A nanobody against archaeal elongation factor 1-beta

A phenylalanine on a loop is the landmark of the site we are looking at. It belongs to our target, archaeal elongation factor 1-beta, and nearby lie strands carrying a methionine, an isoleucine and charged side chains.

The target sequence is: MELNLAVNMRIMPEGVETDLNEIKEKLNGIVEKYGKVNSADAKPIAFGLKALEVVVLLNDKKGGTDEIQAEISKIFGVGEVDVTGMTLI

The starting nanobody is: QLQLVESGGGLVQAGGSLRLSCTASGSPANMGWFRQGPGKEREFVAVILIPLGRTYYVDSVKGRFTISRDNAKNTLYLQMNSLKSEDTAVYYCAASITPYSEEPDYWGKGTRVTVSS

The two are predicted to dock like this:
């Protein structure tokens, strides 16, 4: 399967004490149905609050972005998932 | 340069309410509240992320405290309800000029809140 689409997502925690590592650990199980997690890094957003910046690799003909976004949004501790960009590679 | 001036601290009985105010002399990207209790490190309480207005709270105050802002007055508020003795602290207003700062750029002098049994 050719992974030719990079999708950038920002995962906002529900609260400041949310364990981003627990969310990060669940990404592969969700994304593997459609593609691959390329990277997932915690980045600061304000006053010690952090979000996960995630890049997933998908096939542009198979898609999966909406499904991945919806499944990630159901993880305990996730407040919001934004798709921040898409790039063909 | 940004100046932050807090007010509204005082003595209140447990279960009571106080409203803190913080007036800013400029237009920060983020504003929030921290507190320092006796013998403790300063801790995050709440933040409002300024273009979107999204708010975050430390878990111990969720449902009891509300952060809000009056843009016309450049004033940040913290409504504190159902106060507990563990909320006793000096409360500091904090602000950052940029939206992605790990630490506040500016701090107020603090306002003392004492919650008695």
């Amino acid at each position: 399967m050719e992974l030719n689409l990079a999708v950038n997502m920002r995962i906002m925690p529900e609260g400041v004490e949310t364990d981003l590592n627990e969310i990060k650990e669940k990404l592969n199980g969700i994304v593997e149905k459609y593609g691959k997690v390329n990277s997932a890094d915690a980045k600061p957003i304000a006053f010690g609050l952090k979000a996960l910046e995630v890049v997933v690799l998908l096939n542009d003909k198979k898609g999966g972005t909406d499904e991945i976004q919806a499944e990630i949004s159901k993880i305990f501790g996730v407040g919001e998932v934004d798709v921040t960009g898409m790039t063909l590679i | 340069q940004l100046q932050l001036v807090e007010s509204g601290g005082g003595l209140v009985q447990a279960g009571g309410s106080l409203r803190l105010s913080c007036t800013a002399s400029g237009s920060p990207a983020n504003m929030g509240w921290f507190r320092q209790g006796p013998g403790k490190e300063r801790e995050f309480v709440a933040v409002i992320l300024i273009p979107l207005g999204r708010t975050y709270y430390v878990d111990s105050v969720k449902g009891r405290f509300t952060i809000s802002r009056d843009n016309a007055k450049n004033t940040l508020y913290l409504q504190m309800n159902s106060l507990k003795s563990e909320d006793t602290a000096v409360y500091y207003c904090a602000a950052s000029i940029t939206p992605y700062s790990e630490e506040p750029d500016y701090w107020g002098k603090g306002t003392r809140v004492t919650v008695s049994s």

All structures and binding effects here are model predictions, and experiments might tell a different story. Numbering runs sequentially along each chain, with no antibody scheme.

That phenylalanine is target F47, and at the start binder N30, F34, F44, V47, S96 and P104 surround it. Binder R54 forms a salt bridge with target E80, while binder Y56 lies along target residues 12 to 15. Each step mutates the best design so far.

We begin in CDR3 with Y100F+E102D, which outperforms the start in silico. Y100 only grazed the target, whereas F100 rests against target R10 and I45 and makes a backbone hydrogen bond with I45. The shorter D102 keeps the glutamate's contacts and adds a hydrogen bond to the backbone of target G48. Either mutation could be responsible, and both carry forward.

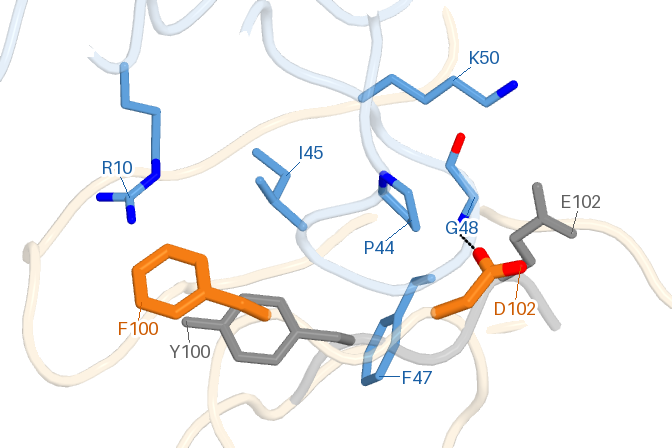
Y100F+E102D near target R10, I45 and G48, with old side chains gray, new ones orange and target residues blue. In every panel, a dashed line is a polar contact in that particular model; the text goes by what most predictions agree on, which may be fewer bonds.

Y56W+A95P ranks far worse. Y56, just past CDR2, hydrogen-bonded to the backbone of target P13, and A95, at the base of CDR3, brushed target F47. The variant cannot be placed reliably, so we cannot separate the bigger ring from proline's backbone constraint.

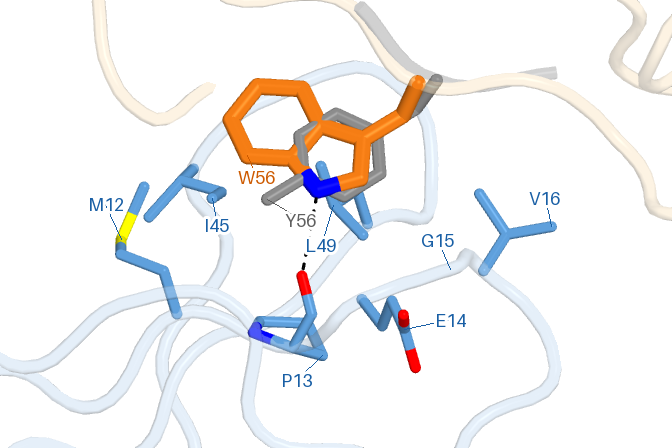
Y56W beside target P13, G15, V16 and L49.

R54E, in CDR2, is predicted to be severely damaging. The arginine lay against target M12 and paired with E80. No dependable pose emerges, but a glutamate here would plausibly repel its former partner.

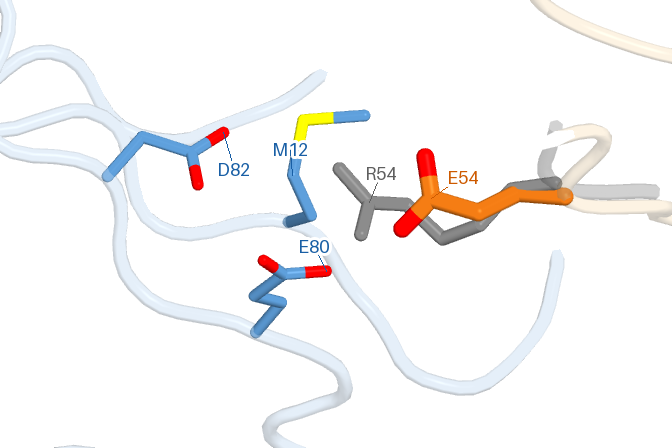
R54E laid onto the earlier pose, near target M12, E80 and D82.

At the base of CDR3, A94W is inferior by the score. Both side chains touch target F47, but with tryptophan, binder N30 and V47 lose contact with that residue, and D102 loses its backbone bond to it. Despite new contacts from binder F44 and W107, the bulk seems to disturb the pocket.

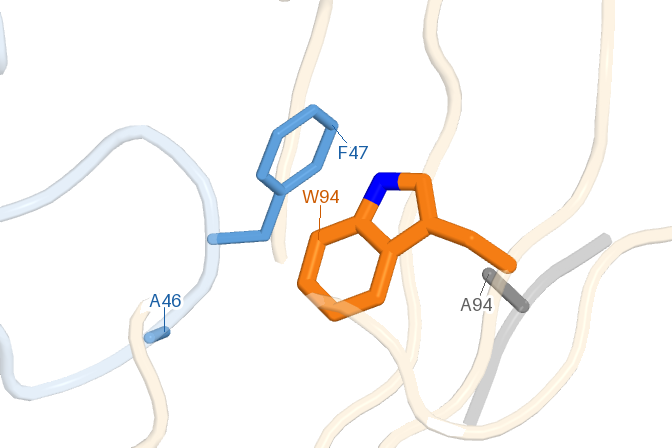
A94W beside target A46 and F47.

V47I, in the binder framework just before CDR2, underperforms in silico. Isoleucine keeps the contact with target F47 and reaches A46, but binder N30 loses F47. Even one extra carbon may shift the fit.

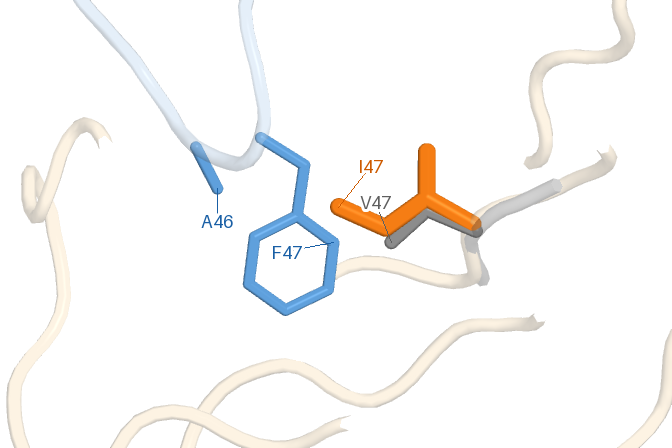
Binder V47I with target A46 and F47.

R54K+Y56W is predicted to be strongly deleterious. Lysine forms salt bridges with target E80 and D82 but leaves M12. Tryptophan keeps the bond to target P13, trading contact with P13, G15 and V16 for M12 and I45. Preserving charge and aromaticity is evidently not enough, though neither mutation can be blamed alone.

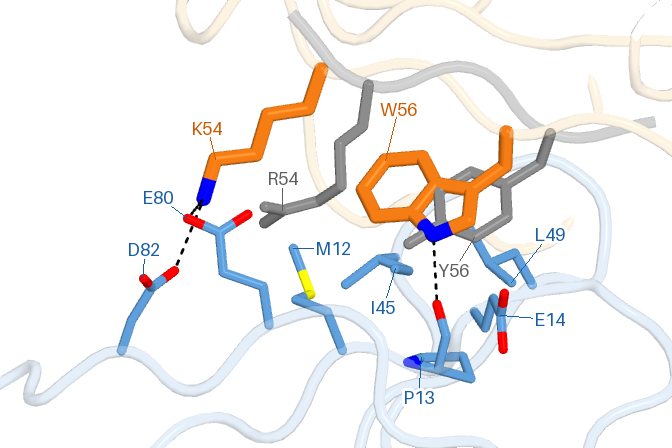
R54K+Y56W among target M12, P13, I45, E80 and D82.

Y56V ranks worse. Valine still touches target G15 and L49, but it has no hydroxyl for the P13 backbone and loses its packing against P13 and V16. A new bond from binder K62 to the target E14 backbone apparently does not compensate.

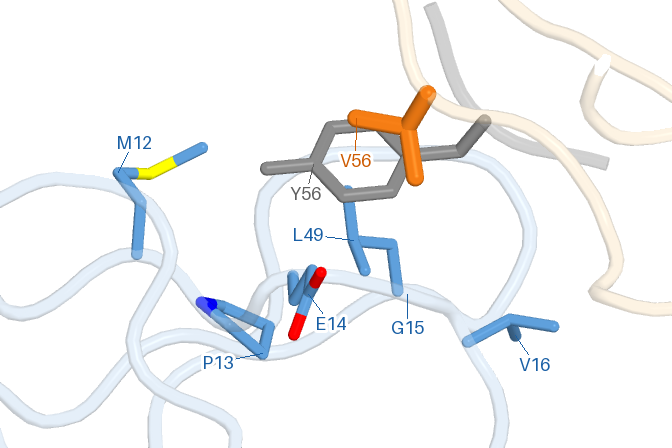
Y56V near target P13, G15, V16 and L49.

The binder pair L49D+S101V is far inferior by the score. Binder L49, in CDR2, skimmed target M12, I45 and A46, while S101, in CDR3, shared a backbone bond with A46. Without a trustworthy pose, we can only suspect a charge beside nonpolar residues, or branching in a tight loop.

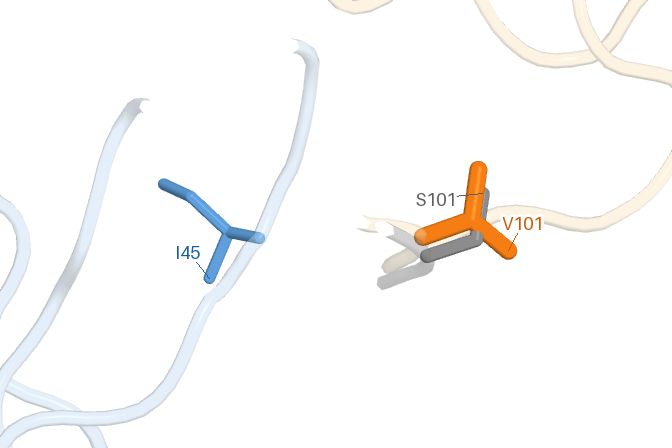
S101V laid onto the earlier pose, beside target I45.

P104W, late in CDR3, is predicted to be deleterious. Tryptophan touches target F47 as proline did, but binder D102 loses its backbone bonds to target F47 and G48, while binder S101 gains one to target I45. Proline may help hold the loop in register.

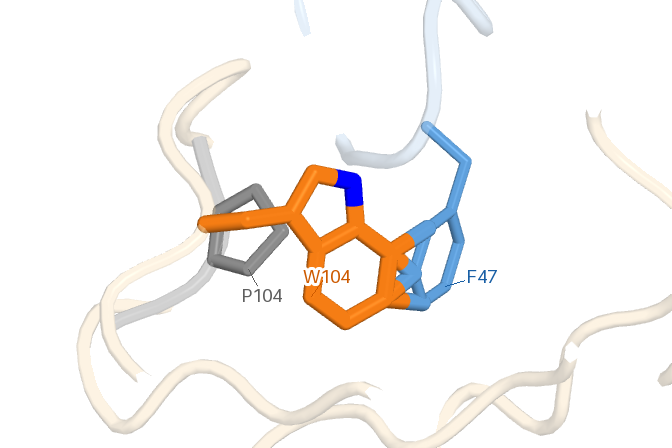
P104W next to target F47.

S101F underperforms by a wide margin in silico. Serine bonded to target A46 through its backbone, and the variant has no reliable placement. Perhaps this stretch of loop can hold its shape only with a small side chain.

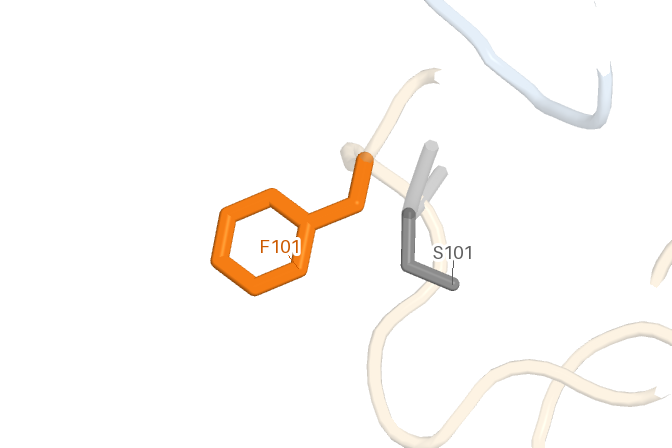
S101F, with no target residue close enough to draw.

R54D+S101P ranks far worse, again without a credible pose. Aspartate would face the like charge of target E80, and proline would restrict the backbone that paired with target A46. Either could suffice.

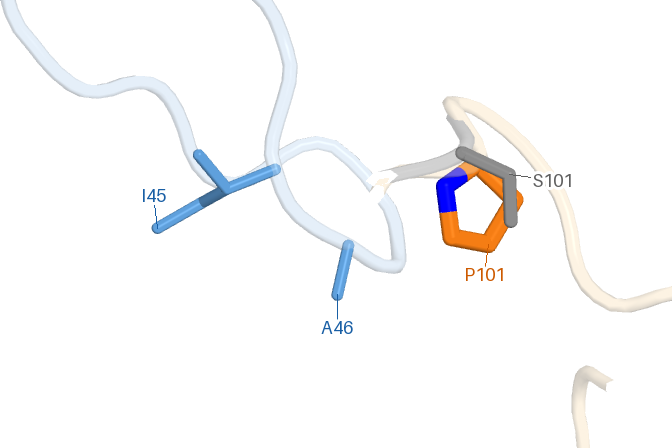
S101P laid onto the earlier pose, near target I45 and A46.

F100D is predicted to be damaging. Aspartate only grazes target P44 and I45, giving up the ring's packing on R10 and I45 and the backbone bond to I45. You might expect a salt bridge with R10, but none appears, suggesting that this patch prefers a broad nonpolar surface.

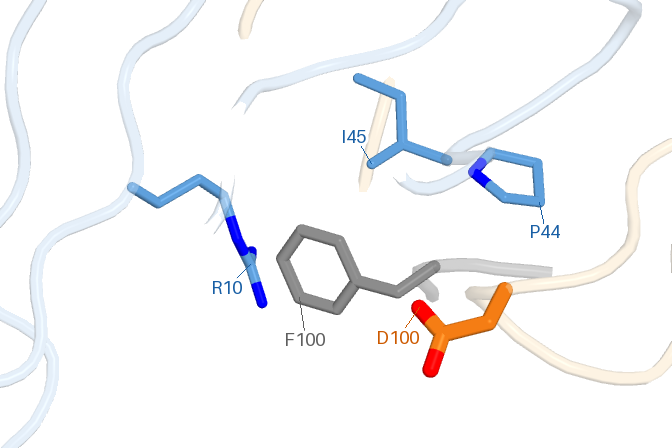
F100D near target R10, P44 and I45.

Next door, P99E is predicted to be beneficial, and we keep it. Proline had no steady contact, and glutamate merely brushes target I45, so the contacts do not explain the gain.

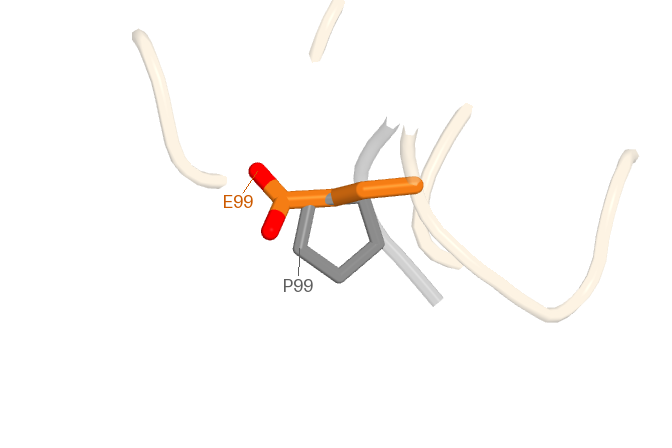
P99E, with no target residue within drawing range.

G32F, at the end of CDR1, is far inferior by the score. Glycine lightly touched target F47, and the variant gives no reliable complex. A ring here probably fills space that the target's ring needs.

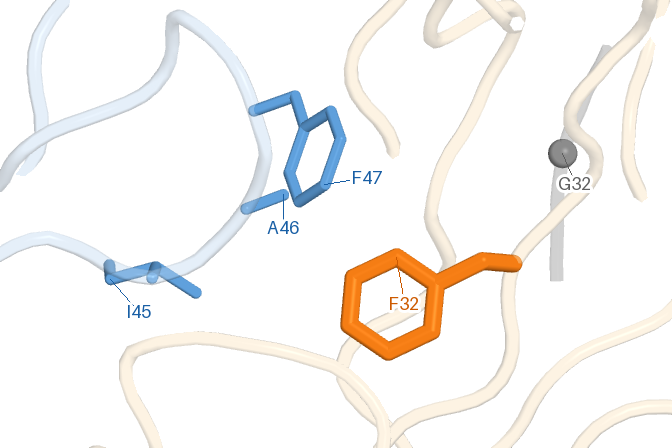
G32F beside target I45, A46 and F47.

T55I, between binder R54 and Y56, ranks better and joins the best design so far. Neither side chain steadily touches the target, yet binder L52 now meets target M12, and R54 bonds to the target P13 backbone. The effect may be indirect, through the positioning of CDR2.

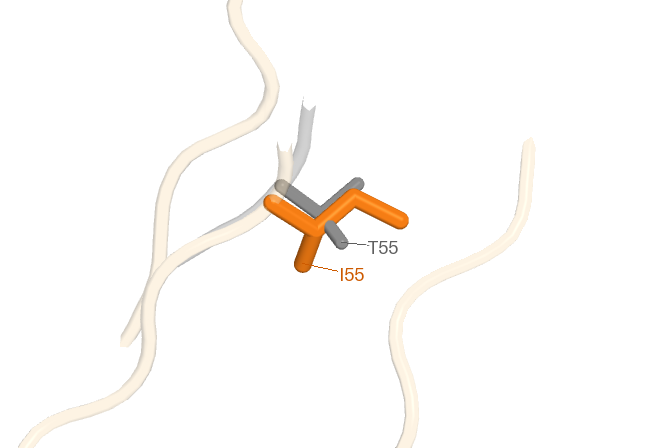
T55I, with no target residue near enough to show.

Y56N underperforms heavily in silico. Asparagine bonds to the backbones of target P13 and E14, but loses the ring's packing along P13 to G15. Other polar contacts form, while the two just gained disappear, as does the backbone bond of binder S101. Hydrogen bonding alone seems a poor substitute for tyrosine.

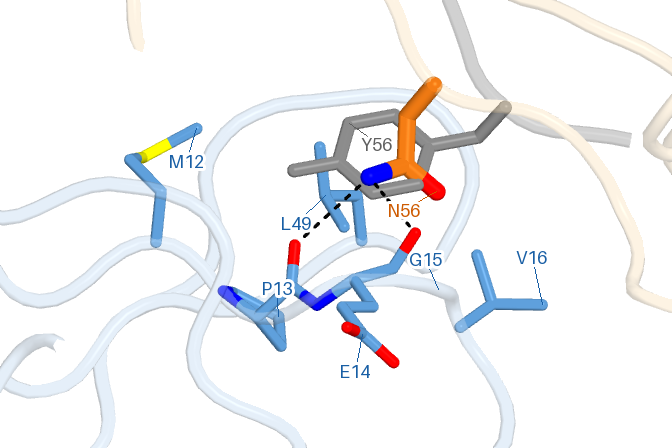
Y56N near target P13, E14, G15 and L49.

The best design overall carries T55I+P99E+Y100F+E102D. It ranks far better than the start, and its interface is confidently predicted.

Its sequence is: QLQLVESGGGLVQAGGSLRLSCTASGSPANMGWFRQGPGKEREFVAVILIPLGRIYYVDSVKGRFTISRDNAKNTLYLQMNSLKSEDTAVYYCAASITEFSDEPDYWGKGTRVTVSS

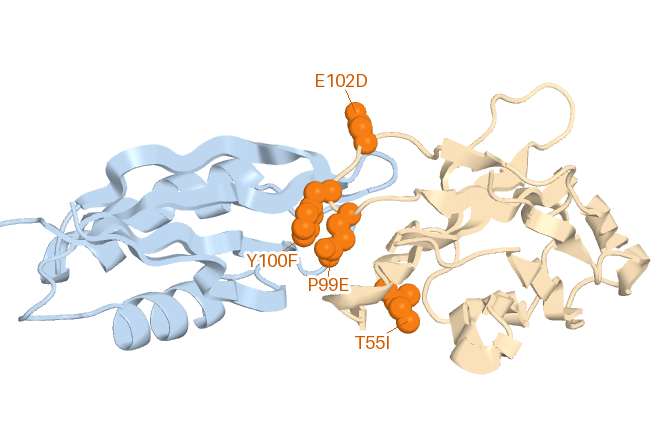
The final complex, with the target pale blue, the binder pale orange and side chains that differ from the start as orange spheres.

So what does this target want? The predictions favor a roomy, largely nonpolar pocket for target F47, lined by binder N30, F34, F44, V47, A94 and P104, with G32 left small. Every enlargement tried there ranks worse. They favor arginine at binder 54, reaching both target M12 and E80, and tyrosine at binder 56, combining a flat ring with a hydrogen bond to the target backbone.

In CDR3 they favor F100, a small S101 and D102, whose backbones pair with target residues 45 to 48. Binder I55 and E99 are preferred too, with little direct contact. The changes to avoid, by these predictions, are acids at binder 54 or 100, replacing the tyrosine at 56, and bulk at 101 or around the target's phenylalanine.